# A nanobody against a bacterial HPt domain-containing protein

The binder covers a mostly helical surface of a bacterial HPt domain-containing protein. Leucines and other nonpolar residues form a hydrophobic patch there, alongside several acidic side chains and an asparagine.

Target sequence: MNFKESAENLGLEEDEYLELIDLFVEVGKTDLDKLQSGIDDENAEEVAKAAHSLKGASGNLGLMEFFQIAKKIEEKGRNGQLEGTAEATRALKERLKAVAEFSRSA

Starting nanobody (VHH) sequence: QVQLQESGGGLVQAGGSLRLSCAGSGRIPDDDYMAWFRQAPGKEREFVSSILWSDGSTVYRDSVKGRFTIARDNAANAVYLQMNSLKPEDTAVYYCAAINLASPTSYWGQGTQVTVSS

This is the structural model for those sequences.
Amino acid sequence: MNFKESAENLGLEEDEYLELIDLFVEVGKTDLDKLQSGIDDENAEEVAKAAHSLKGASGNLGLMEFFQIAKKIEEKGRNGQLEGTAEATRALKERLKAVAEFSRSA
Amino acid sequence: QVQLQESGGGLVQAGGSLRLSCAGSGRIPDDDYMAWFRQAPGKEREFVSSILWSDGSTVYRDSVKGRFTIARDNAANAVYLQMNSLKPEDTAVYYCAAINLASPTSYWGQGTQVTVSS
Repeated sequence: MNFKESAENLGLEEDEYLELIDLFVEVGKTDLDKLQSGIDDENAEEVAKAAHSLKGASGNLGLMEFFQIAKKIEEKGRNGQLEGTAEATRALKERLKAVAEFSRSA
Repeated sequence: QVQLQESGGGLVQAGGSLRLSCAGSGRIPDDDYMAWFRQAPGKEREFVSSILWSDGSTVYRDSVKGRFTIARDNAANAVYLQMNSLKPEDTAVYYCAAINLASPTSYWGQGTQVTVSS
């Protein structure tokens, strides 16, 4: 959300932070595809695994709204309770798109 | 701290091939991504491809899928980008990067010029 503040909290210059965001966006697209596939296949283990990766990366980069959604999806996958995960995954896709668009305007 | 050096750039005709190399000065951490980015004059740097050092999993920019292949050589601490069916739009300076999303850190090479003539 606020890349300048997130970079400062990590002790990074803003351009250094944006370098990390560029990779996060591209790797995150692949993890979201895996997450969607897990939901489509009703494979709760795959859902939890993909969400775990998204949660870890977003948390390390201070993308807290993204992190919270990924965390909820991971918990649902671990419990075998996939209701609502499709909607949450759409929210993550919209958030990732917003992160990508914001990094290009910065 | 790993230092990165790119090589293999040059001038090639459209439809041709080039292989870029990126050598690390030391051991690359298992949780690093090795990545290629490129930047054409007057344009923003853009992602090309990445490989996760630990398991070799790859990601590609859509416009290079099927034409470019990233590969690693763990023993040599090196990553390669095989570029086939090159187009004038692939003309750019190509940068190698070691990126860790957990630390988080990034390290970049100096870049190597790729020029594709029509």

Numbering runs sequentially along each chain and follows no antibody scheme. Every structure and binding outcome described here is computed, not measured.

Initially, the binder's CDR3 residues I99, L101 and P104 together cover target L10, L20, L23 and L61. Y33 in CDR1 rests on target L23 and V27, and V59 in CDR2 meets target E26 and T30. From the framework, F37 and F47 lie against target D22, L23 and E26. Target E19 forms a salt bridge with binder R45 and hydrogen bonds with binder S106 and W108.

## 1. L101V

The L101V mutant is predicted to bind much worse than the starting design. The original CDR3 leucine lies against target L20 and L23, whereas valine yields no reliable binding pose. Being shorter and branched near the backbone, valine may struggle to reach those leucines. The starting design stays.

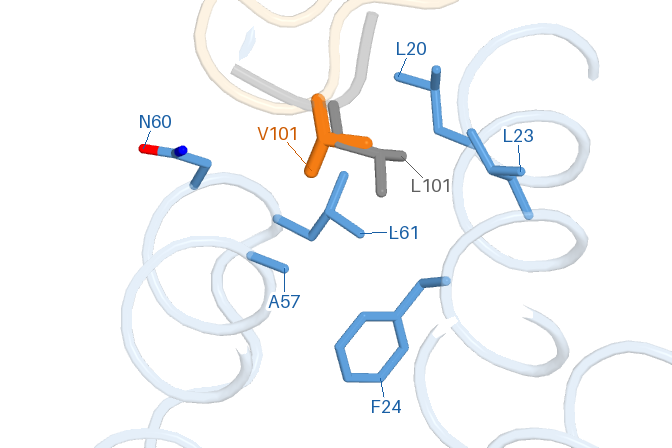
L101V near target L20, L23, A57 and L61, with the old side chain gray, the new one orange and target residues blue. Here and below, any dashes link polar atoms that lie close in one sampled model; the description keeps to bonds found in a majority of the models.

## 2. I99W

Predicted affinity for the I99W mutant drops sharply. In CDR3, isoleucine touches target L23, but with tryptophan the binder cannot be placed with confidence. The large ring is probably too bulky for this spot, and isoleucine is kept.

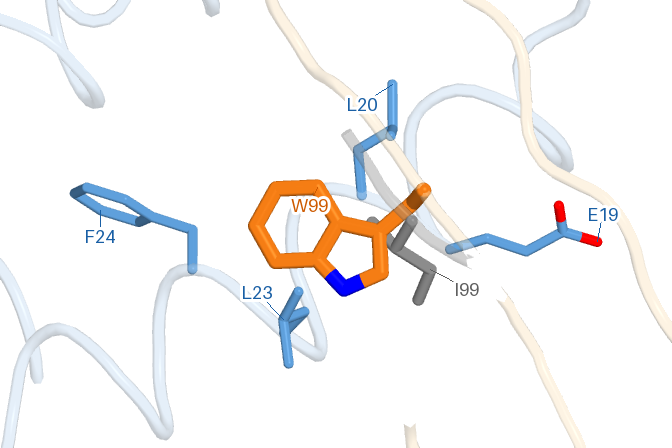
I99W laid onto the earlier pose, beside target E19, L20, L23 and F24.

## 3. P29S/L101Y

With P29S/L101Y introduced, modelled affinity rises. Position 29 in CDR1 has no lasting target contact before or after. Tyrosine at 101 keeps target L20 and L23, adds F24, A57, N60 and L61, and hydrogen bonds to the F24 backbone. Binder I99 gains target L20, while binder P104 trades target L61 for L12.

A ring that covers more nonpolar surface while satisfying its hydroxyl could explain the gain, though this mutant alone cannot separate the substitutions. Both enter the best design so far.

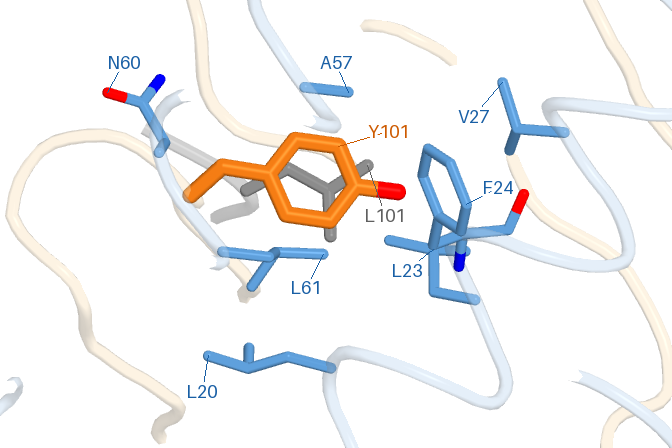
L101Y among target L20, L23, F24, A57, N60 and L61.

## 4. P104Y

The P104Y mutant is expected to bind far worse than the best design so far. Proline in CDR3 contacts target L12 and L20. Tyrosine keeps both and adds target L10 and N60, but binder I99 loses target L20. The contacts hardly explain so large a loss, although a second large ring might strain the loop. Proline stays.

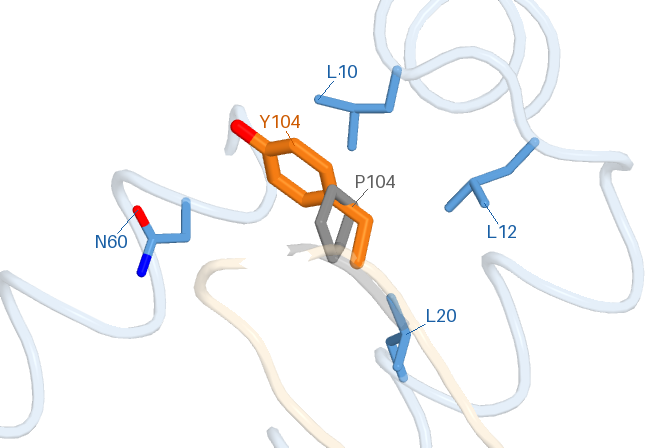
P104Y beside target L10, L12, L20 and N60.

## 5. A102S

Predicted affinity for the A102S mutant stays about the same. The CDR3 alanine only grazes target N60, while serine hydrogen bonds to it. The new bond may simply repay the cost of taking both polar groups away from water. The substitution is not adopted here.

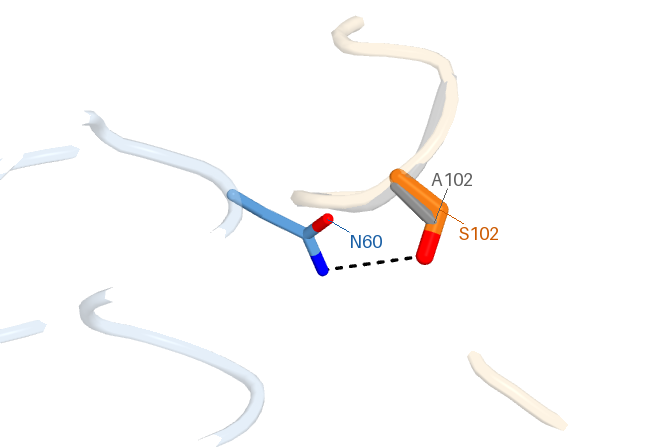
A102S next to target N60.

## 6. Y101L

With Y101L introduced, computed affinity falls steeply. The pose shifts, leucine retains only target L20 from the tyrosine's broad footprint, and binder P104 loses target L12. Because P29S is still present, this reversal points to tyrosine as the source of the gain in mutant 3. The best design so far is unchanged.

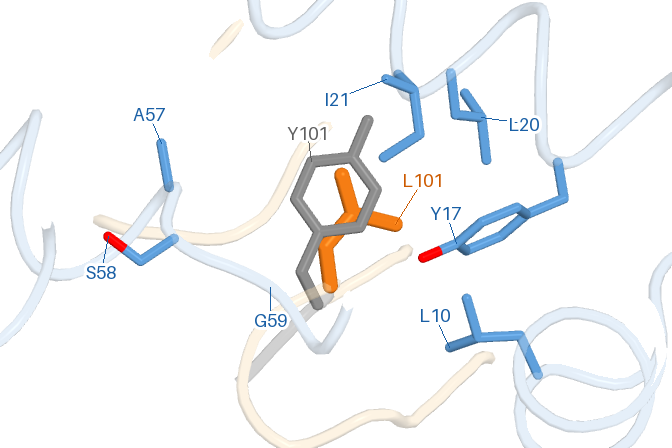
Y101L with the old binder laid onto the new pose, near target L10, Y17, L20 and A57.

## 7. Y101L/A102S/P104V

The Y101L/A102S/P104V mutant is predicted to bind better. Leucine gives up the tyrosine's contacts with target F24 and L61 but keeps L20, L23 and A57, and its backbone hydrogen bonds to target N60. S102, like the alanine, only brushes that asparagine. Valine at 104 meets target L10, L20 and N60, where proline met L12 and L20. Binder V59 loses target T30, and binder S106 and W108 lose their hydrogen bonds to target E19.

Y101L alone is costly, so its neighbours appear to compensate. Replacing the rigid proline may let the loop settle against target N60, but P104V is not tested alone. All three substitutions carry forward.

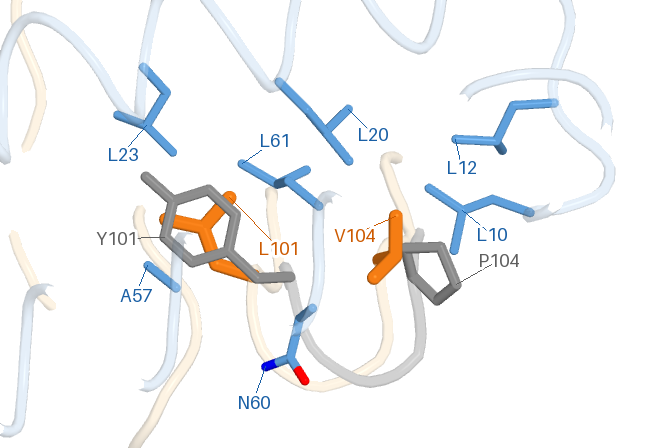
Y101L and P104V among target L10, L20, L23, A57 and N60.

## 8. Y33R/L101I

Predicted affinity for the Y33R/L101I mutant goes down greatly. In CDR1, arginine preserves the tyrosine's contacts with target L23 and V27. Isoleucine at 101 gains target L61 but loses L20 and the hydrogen bond to N60. Binder F47 adds a backbone hydrogen bond to target D22, and binder V104 reaches target L12. Either a charge on nonpolar surface or altered branching in CDR3 could be responsible, and neither substitution is kept.

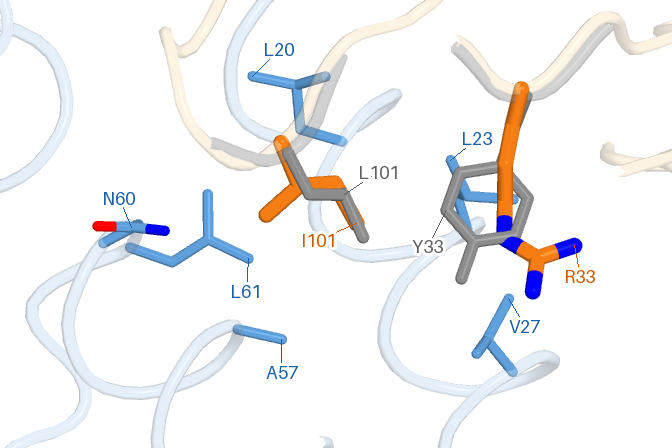
Y33R and L101I with target L20, L23, V27, A57, N60 and L61.

## 9. I99L/L101V

With I99L/L101V introduced, modelled affinity falls a long way. Leucine at 99 adds target L20 to L23. Valine at 101 touches only target A57 and L61, surrendering L20, L23 and the N60 hydrogen bond. Binder W108 regains its bond to target E19, while binder F47 leaves target L23. In light of mutant 1, valine is the likelier cause, though both substitutions are discarded.

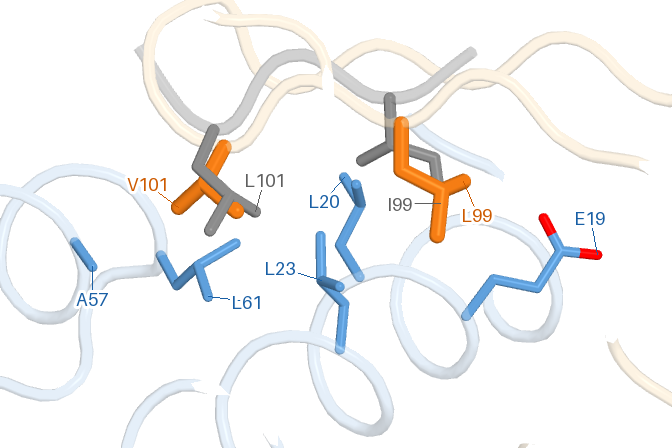
I99L and L101V with target E19, L20, L23, A57 and L61.

## 10. Y33L/S50M

The Y33L/S50M mutant is expected to bind much more weakly. Beforehand, binder Y33 covers target L23 and V27, which S50 in CDR2 just skims. Afterwards no dependable pose emerges. Losing the flat ring, crowding the site with methionine, or both may spoil the fit. The pair is dropped.

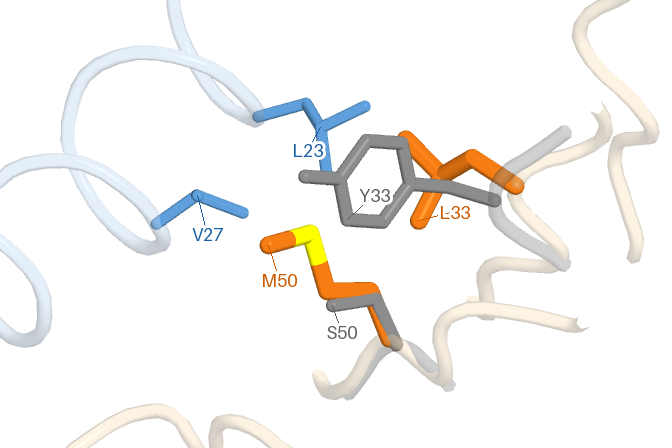
Y33L and S50M laid onto the earlier pose, beside target L23 and V27.

## 11. Y33D

Predicted affinity for the Y33D mutant plunges. Position 33 leaves target L23 and V27 and makes only a glancing contact with target A91, outside the original site. Binder V104 also loses target L20. This single substitution suggests that a short, charged side chain cannot replace the ring on this hydrophobic surface. Tyrosine stays.

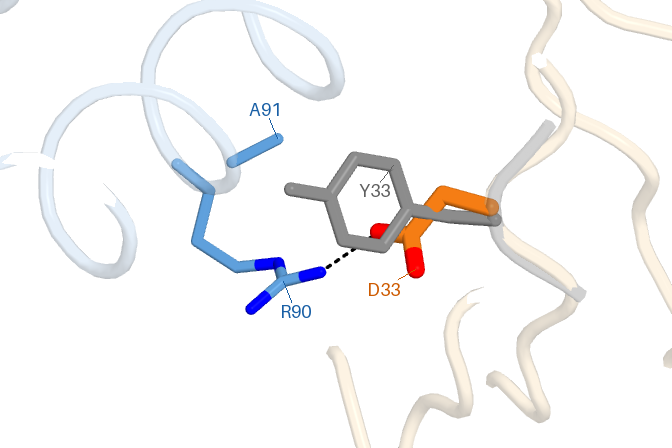
Y33D with the old binder laid onto the new pose, near target R90 and A91.

## 12. Y33L/V104I

With Y33L/V104I introduced, computed affinity is far lower. No trustworthy pose remains to compare with binder Y33 on target L23 and V27, or binder V104 on target L10, L20 and N60. Mutant 10 shares Y33L, which casts suspicion on the missing ring, but extra bulk at 104 may also matter. Neither substitution is retained.

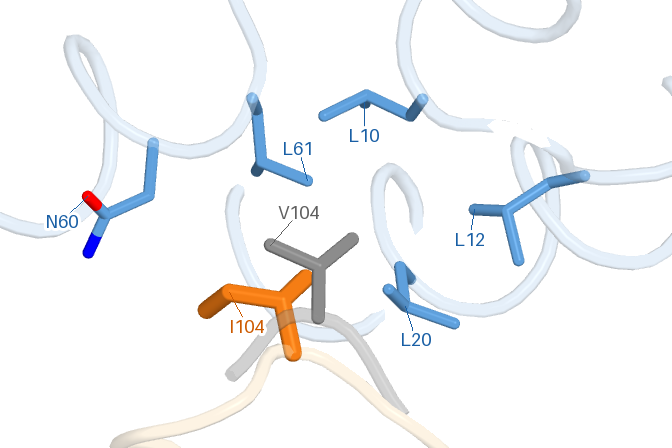
V104I laid onto the earlier pose, near target L10, L12, L20, N60 and L61.

## 13. V59A/L101T/V104N

The V59A/L101T/V104N mutant is predicted to bind far worse. In the best design so far, V59 in CDR2 touches target E26 and V27, while the two CDR3 residues cover target L10, L20, L23, A57 and N60. The mutant has no convincing pose and is set aside. Shrinking one nonpolar side chain and making two others polar probably removes too much hydrophobic contact.

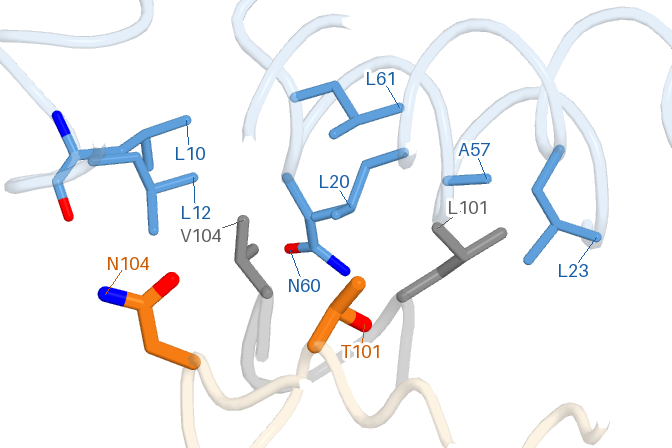
L101T and V104N laid onto the earlier pose, among target L10, L20, L23, A57 and N60.

## 14. Y33Q/S50R/S102F

Predicted affinity for the Y33Q/S50R/S102F mutant goes down heavily. Its placement on the target is uncertain, so new contacts cannot be read. Glutamine removes the ring from target L23 and V27, arginine brings bulk and charge near the same pair, and phenylalanine replaces a small residue beside target N60. Any of these could hurt, and none is kept.

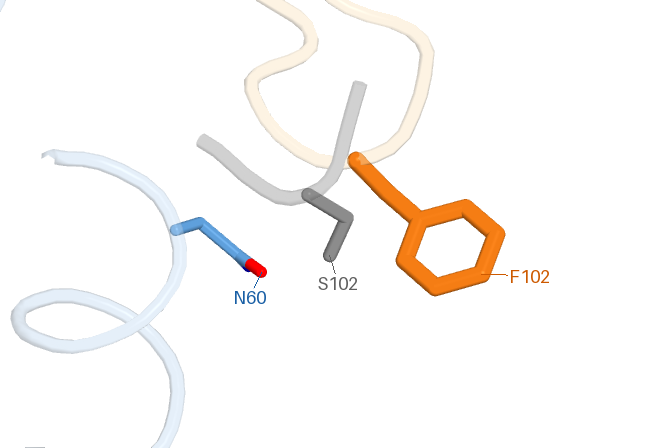
S102F laid onto the earlier pose, next to target N60.

## 15. I99M

With I99M introduced, modelled affinity rises. Isoleucine touches only target L23, whereas methionine reaches E19, L20 and L23, although binder V104 loses target L20. A long, flexible, unbranched side chain may follow the helix surface in a way that the rigid tryptophan of mutant 2 cannot. I99M joins the best design so far.

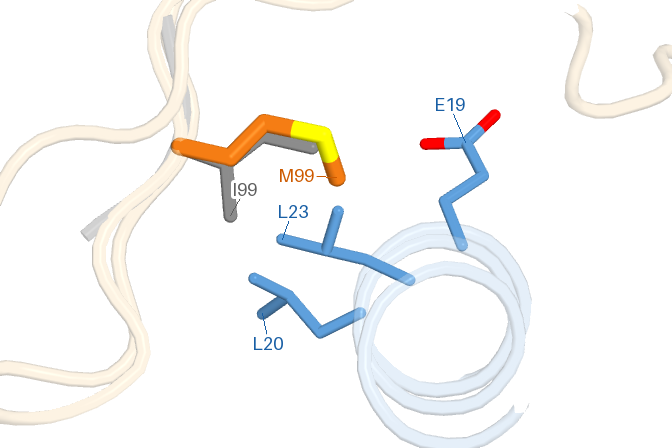
I99M against target E19, L20 and L23.

## 16. Y33H/M99L/N100V

The Y33H/M99L/N100V mutant is expected to bind much worse. Histidine still meets target L23 and V27, and leucine at 99 keeps target L20 and L23 but loses E19. Position 100 in CDR3 loses its faint contact with target L20. Binder L101 and V104 pick up target L20, L101 loses target A57, and binder W108 hydrogen bonds to target E19. These mixed changes do not clearly explain the loss, and the substitutions are not carried forward.

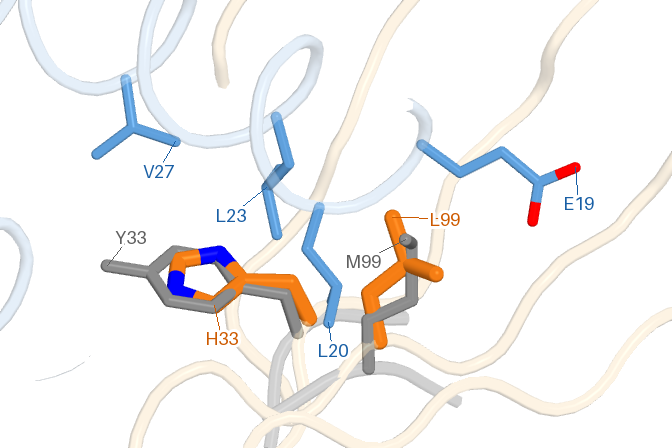
Y33H and M99L with target E19, L20, L23 and V27.

## What the target wants from a binder

The best design overall is mutant 15, which carries P29S/I99M/A102S/P104V relative to the start. It is predicted to bind far better than the starting design, with a confidently modelled interface.

Final sequence: QVQLQESGGGLVQAGGSLRLSCAGSGRISDDDYMAWFRQAPGKEREFVSSILWSDGSTVYRDSVKGRFTIARDNAANAVYLQMNSLKPEDTAVYYCAAMNLSSVTSYWGQGTQVTVSS

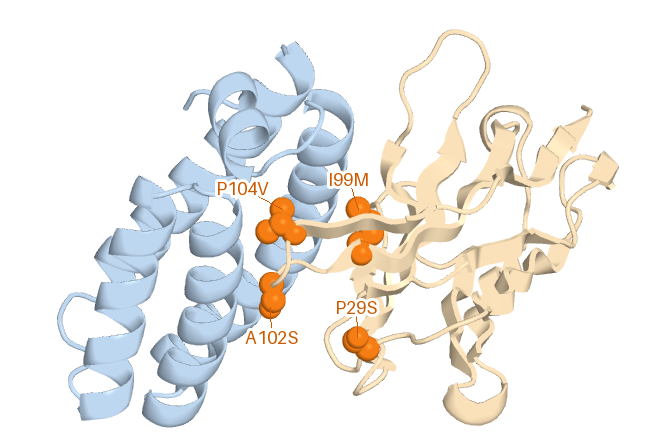
The final complex, with the target pale blue, the binder pale orange and side chains that differ from the start as orange spheres.

The predictions favor hydrophobic cover for target L20, L23, V27 and A57, supplied by binder tyrosine at 33, methionine at 99 and leucine at 101. That leucine, whose backbone bonds to target N60, is favored together with serine at 102 and valine at 104. With alanine and proline in those places, tyrosine is preferred at 101, so the loop is best judged as a unit. Around this core, binder F37, R45, F47, V59 and W108 engage target E19, D22 and E26, with R45 providing a salt bridge.

The predictions disfavor tryptophan at binder position 99, tyrosine at 104 alongside Y101, and every mutant that replaces Y33 or puts valine, isoleucine or threonine at 101. Larger residues at 50 and a polar one at 104 also look best avoided, though that evidence comes only from combined substitutions.